# Minibinder mutations against a bacterial type I restriction endonuclease

A phenylalanine at the end of a β-strand is the landmark of this site on a bacterial type I restriction endonuclease. The starting minibinder, 69 residues long, gathered side chains around that ring and paired a strand with the target's. All structures and binding effects here were computed, and none was measured.

Target sequence: MPLLNERDVETRIEEQLKNLEWIDNPSLPNRNVYKQNPKTEKQRKALGSKRPDYTLYRDNSDDPLIVIEAKRPNTNLSQALEQGNNYAKAINAPIVIATDGIFAKTFHTKIAETTFS

Starting binder: MSNVVDAEVLPPEEQRRIFAGRPESPDEDYVLVRLRRRDRPPGDLPFYLLIPRRQADRILAELREALAR

Folding the sequences together gives this model.
Amino acid sequence: MPLLNERDVETRIEEQLKNLEWIDNPSLPNRNVYKQNPKTEKQRKALGSKRPDYTLYRDNSDDPLIVIEAKRPNTNLSQALEQGNNYAKAINAPIVIATDGIFAKTFHTKIAETTFS
Amino acid sequence: MSNVVDAEVLPPEEQRRIFAGRPESPDEDYVLVRLRRRDRPPGDLPFYLLIPRRQADRILAELREALAR
Repeated sequence: MPLLNERDVETRIEEQLKNLEWIDNPSLPNRNVYKQNPKTEKQRKALGSKRPDYTLYRDNSDDPLIVIEAKRPNTNLSQALEQGNNYAKAINAPIVIATDGIFAKTFHTKIAETTFS
Repeated sequence: MSNVVDAEVLPPEEQRRIFAGRPESPDEDYVLVRLRRRDRPPGDLPFYLLIPRRQADRILAELREALAR
């Protein structure tokens, strides 16, 4: 039985983010990647019980830039995009990404679009 | 402080090859972008983004600005 699970995808995403110079280290003041809980209490409250897999911020700011939703490789990324879009709109993040750690589908939350297909 | 990360728009034949057979298989409505470190080979841990064509200029501008650090 293959062990391709959500944790394996999350490992790849985190390697990608580190490789692209995003900062997830909680000990650093310029941390701009947050897993599950967004950076500010206001953003946490706006999400209610919802927890985006990752929230990425503009450098040295509380301004969300990207919400990332991780999915297993054998699932349709359009559904993850819809989930991420709802989260991104709640915290006013302009970009949503649904990814399996190698491939991603992306969408701008503030530009009119007909479908997530 | 130069940015070592690059966002490269890939040619259409690369887009078709990379997404062949996937449920999100691209058609004319999408642009394929590769994010990678400029100081490494292009195949070293690439990240592929499928971006709606109508949003590509806006999304690329925002991503390139964020990656320019």

Each mutant was built on and compared with the baseline, the best design up to that point. Mutated residues belong to the binder, and their contact partners to the target.

## 1. L35T+R69T

Strand residue L35 rested on L20, while terminal R69 paired with D59 and hydrogen-bonded to E21's backbone. For this mutant, predicted binding strength shrank sharply. No reliable complex emerged. Threonine may have been too short for either role.

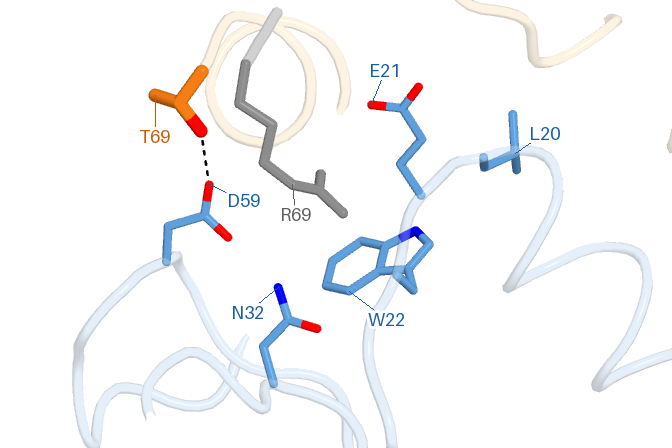
R69T near target E21, W22 and D59, with the old side chain gray, the new one orange and target residues blue. Each close-up shows one of several predicted models, with close polar atoms joined by dashes; the text goes by what most predictions agree on, which may be fewer bonds.

## 2. R36Y+I59E

Strand residue R36 grazed L20, and I59, in the second helix, lay against F107 and H108. The pair was predicted to impair binding severely. The binder found no dependable placement, perhaps because a carboxylate is costly to bury beside F107.

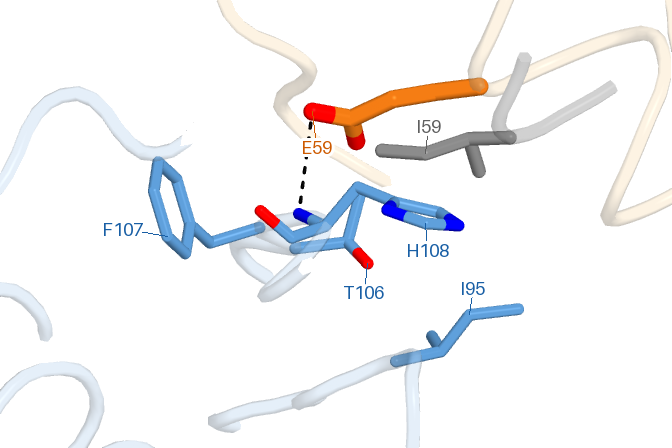
I59E with target I95, T106, F107 and H108.

## 3. L45F+Q55D

Loop residue L45 touched E15, Q16 and N19. Helical Q55 met F107, H108 and I111, hydrogen-bonding to H108's backbone. Once both mutations were introduced, the modelled interaction weakened greatly. F45 kept only E15, and D55 merely brushed F107. Aspartate apparently lacked glutamine's reach and hydrogen-bond donor.

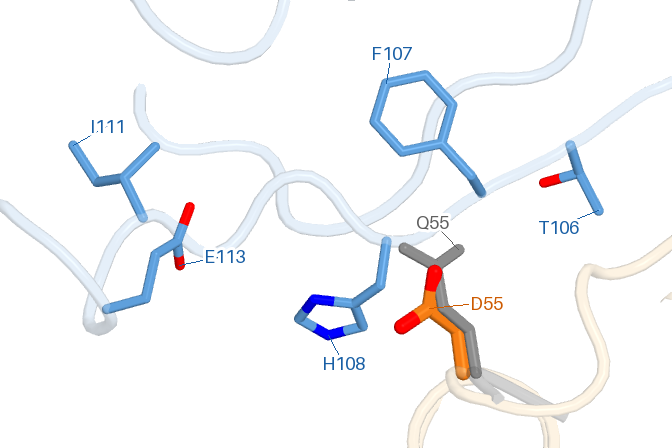
Q55D with target F107, H108 and I111.

## 4. L35F+Q55F

L35 contacted L20, and Q55 held H108's backbone. Predicted affinity after these mutations stood far below the baseline's. F35 still met L20, and F55 touched F107, I111 and A112, but the H108 bond was gone. Nonpolar contact may have been a poor substitute.

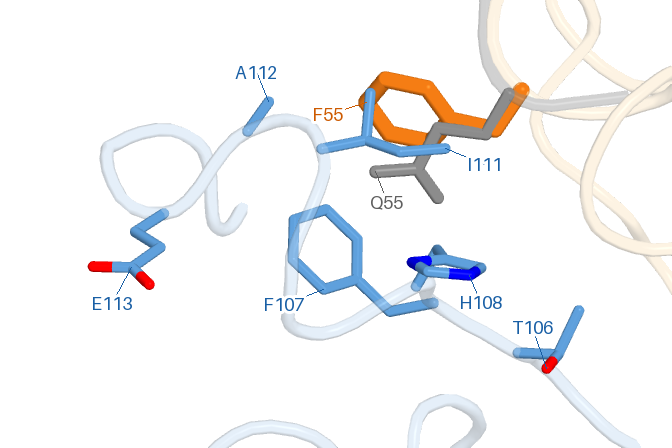
Q55F with target F107, H108, I111 and A112.

## 5. L45V+L50F

L45 lay along the target helix carrying Q16, and L50 made strand-pairing backbone bonds with A104 and T106. Computed binding strength persisted at about the same level, so the baseline stayed. V45 touched R12, E15 and Q16. F50 added F103 and K105 while preserving the pairing, which presumably depended little on its side chain.

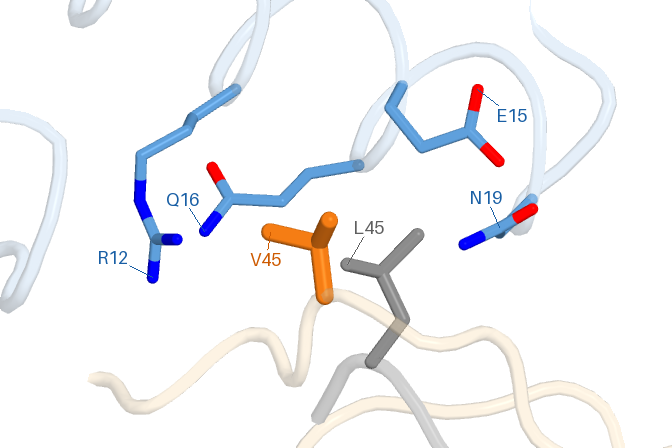
L45V with target R12, E15, Q16 and N19.

## 6. E24D+D44T

Both sat in loops: E24 touched L77 and K105 and hydrogen-bonded to L77's backbone, while D44 skimmed N19. The pair was predicted to improve binding, and this mutant became the baseline. D24 formed a salt bridge with K71, and T44 settled against N19. Removing a negative charge near the acidic E15 and E21 may have helped, though neither mutation was tested alone.

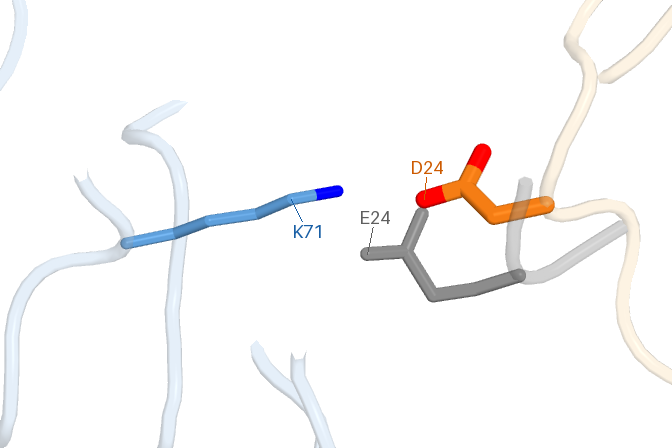
E24D with target K71, the old binder laid onto the new pose.

## 7. L49Y+L63E

L49, on the pairing strand, lightly touched A104 and T106, and helical L63 leaned on I95. With both replaced, the predicted interaction weakened drastically. No trustworthy pose was found. A ring may have crowded the paired strands, and glutamate would have suited nonpolar I95 poorly.

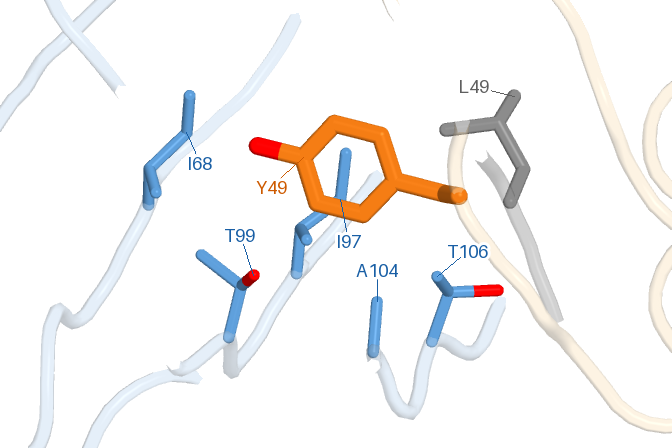
L49Y with target I97, A104 and T106.

## 8. I18H+L50M

I18, in the first helix, touched F103. L50 paired with A104 and T106 and contacted K105. Expected affinity stood far below the baseline's. H18 still met F103 and M50 kept the pairing, so these contacts did little to explain the drop.

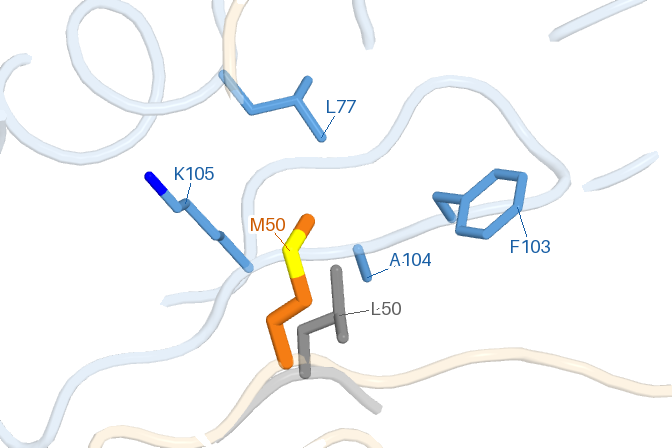
L50M with target F103, A104 and K105.

## 9. R37T+E62R

Strand residue R37 touched L20 and formed a salt bridge with E21. Helical E62 paired with target R58 and hydrogen-bonded to H108. Predicted binding strength shrank heavily. T37 only grazed N19, while R62 retained H108 and lay against P94 and I95. Losing the salt bridges was a plausible cause.

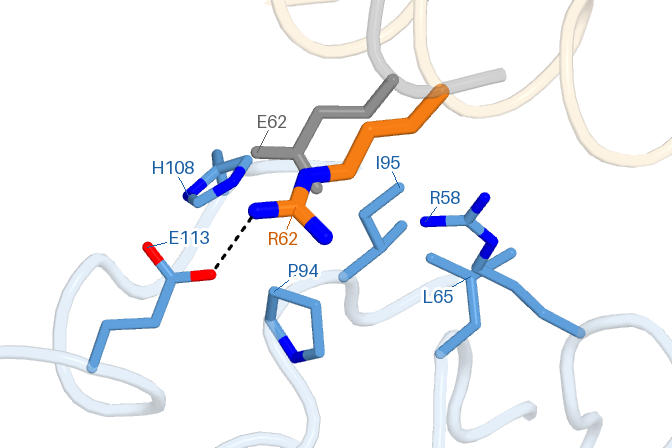
E62R with target R58, P94, I95 and H108.

## 10. I51L+L63K

I51, on the pairing strand, rested on T106, and L63 on I95. These mutations were expected to impair binding badly. The complex could not be modelled with confidence. Both charges tried at position 63 shared this result, suggesting a need for a nonpolar residue, although each had an accompanying mutation.

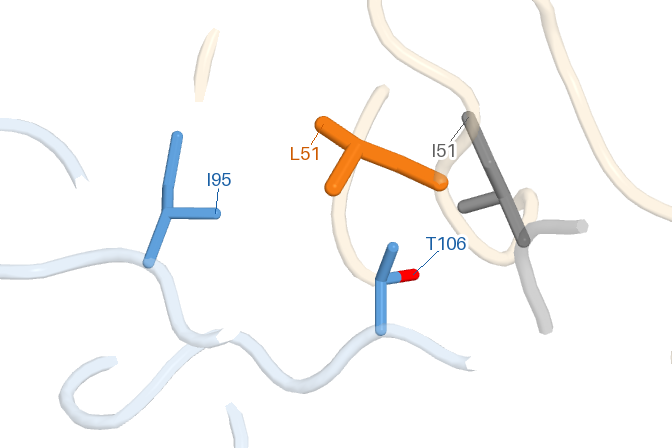
I51L with target I95 and T106.

## 11. R22W+L45H

Loop residue R22 paired with D100 and lay against F103. L45 touched E15 and Q16, its backbone bonding to N19. Once both were mutated, the computed interaction weakened markedly. W22 of the binder met L77 and F103 but lost the salt bridge, and H45 made only glancing contacts. Either loss could have mattered.

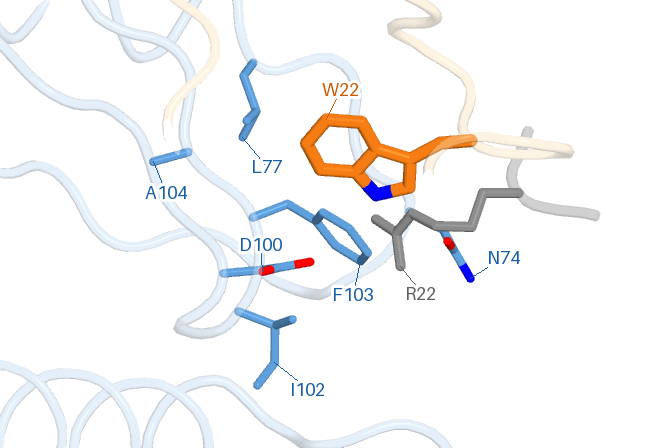
R22W with target L77, D100 and F103.

## 12. Y30R+F47M

On neighboring strands, Y30 touched F107, and F47 met Q16, L20, I97 and A104. Predicted affinity stood above the baseline's, and this mutant was carried forward. R30 hydrogen-bonded to the backbones of T106 and S117, despite lying against the like-charged K105. M47 retained only L20, while the binder's L49 and L50 engaged T106 more closely. The new bonds, or a flexible methionine letting the strand settle, may have been responsible.

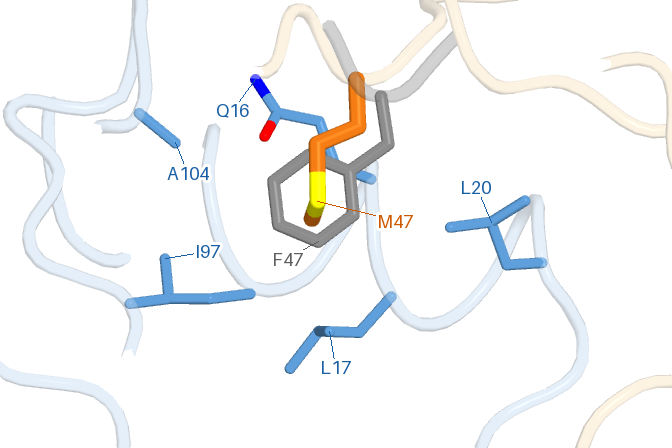
F47M with target Q16, L20, I97 and A104.

## 13. L45W+Y48S

L45 spanned R12, E15 and Q16 and bonded to N19. Strand residue Y48 covered F103 and paired with A104. For this mutant, predicted binding strength shrank. W45 kept only R12, echoing the contact losses of other rings there. S48 retained both partners but presumably covered less of F103.

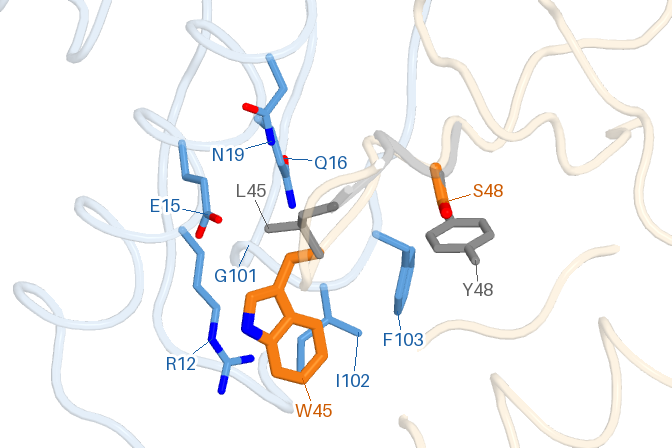
L45W+Y48S with target R12, E15, Q16, N19 and F103.

## 14. L49F+Q55K

L49 now rested on T106, and Q55 still bonded to H108's backbone. The pair was predicted to impair binding greatly. No credible pose remained. As with tyrosine, position 49 may have lacked room for a ring, and lysine could not reproduce glutamine's neutral amide.

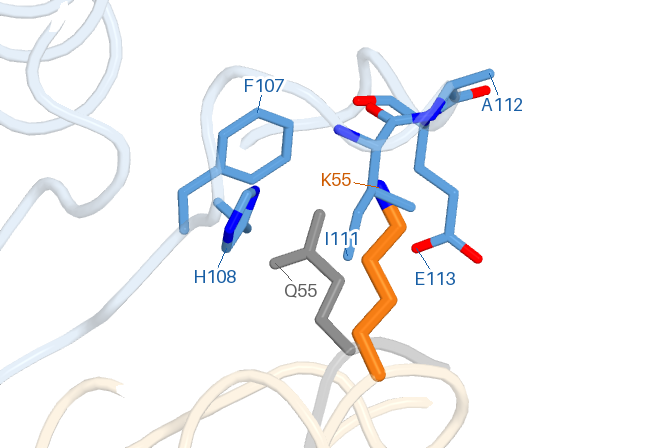
Q55K with target F107, H108 and I111, the mutant laid onto the earlier design's pose.

## 15. A66L+L67F

Near the second helix's end, A66 brushed D59 and L65, and L67 touched target W22. Once both were enlarged, the modelled interaction weakened. L66 reached target R58 and L65, and F67 kept W22, but the binder's R69 lost its bond to E21's backbone. Extra bulk may have displaced the tail.

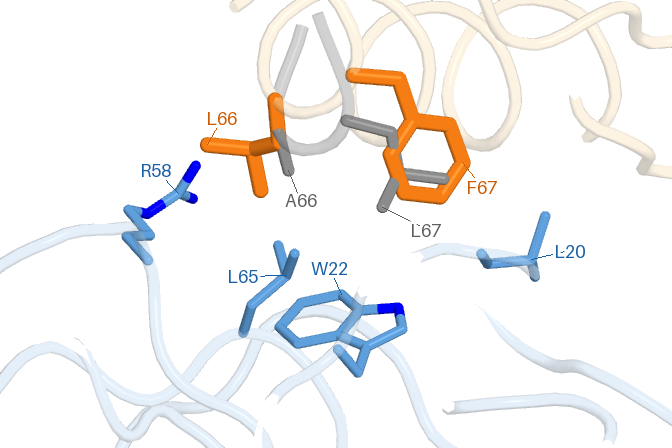
A66L+L67F with target L20, W22, R58 and L65.

## 16. D24E+R58E

D24 by now only skimmed T75 and L77, and the binder's helical R58 touched H108 and I111. Predicted affinity stood about level with the baseline, which was retained. E24 regained L77's backbone and met F103, E58 kept I111, and the binder's R30 lost its T106 bond. Both positions may have been tolerant, or the effects cancelled.

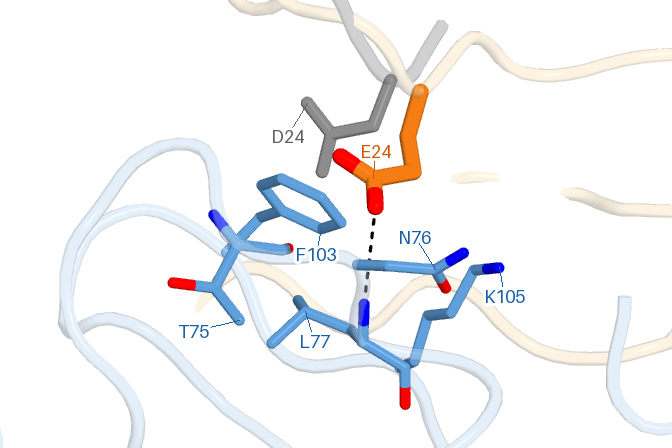
D24E with target T75, L77 and F103.

## 17. F19Y+P46S

F19, in the first helix, lay against F103, and loop residue P46 grazed Q16. Computed binding strength shrank. Y19 and S46 kept the same partners, leaving the cause unclear. A buried hydroxyl or a looser loop was possible.

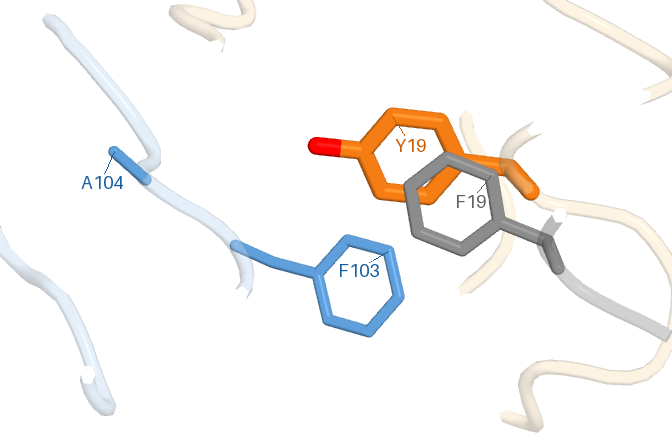
F19Y with target F103 and A104.

## What the target wants

The best design was mutant 12, carrying E24D+Y30R+D44T+F47M. It was predicted to bind far better than the start, with a confidently modelled interface.

Final binder: MSNVVDAEVLPPEEQRRIFAGRPDSPDEDRVLVRLRRRDRPPGTLPMYLLIPRRQADRILAELREALAR

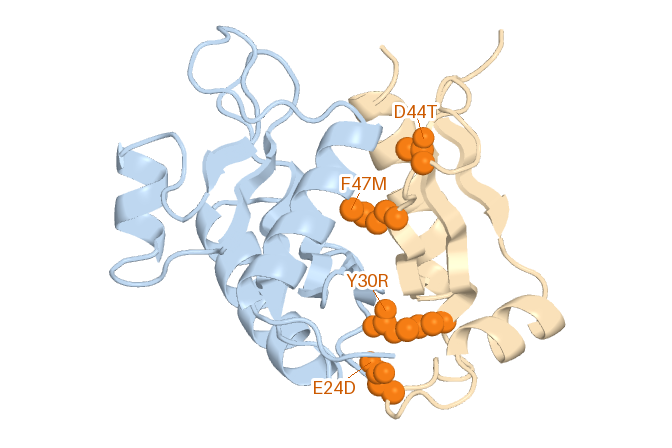
The final complex, target pale blue and binder pale orange, with side chains that differ from the start as orange spheres.

Mutations came in pairs, so preferences at single positions remained inferences. The predictions favored backbone pairing from binder positions 48 and 50 to target A104 and T106, with aromatic F19 and Y48 around target F103. They favored aliphatic binder residues at 35 and 47 against L20, at 49 against T106, at 59 against F107 and at 63 against I95, with leucine or valine at 45.

Among polar contacts, they favored binder Q55 and R30 bonding to the target backbone, neutral T44 beside N19, and salt bridges from binder R22, R37, E62 and R69 to target D100, E21, R58 and D59, respectively. Either acidic residue appeared acceptable at binder position 24.

The predictions argued against charges at binder positions 59 and 63, rings at 45 and 49, added bulk at 66 and 67, and replacing Q55 or the salt-bridging residues.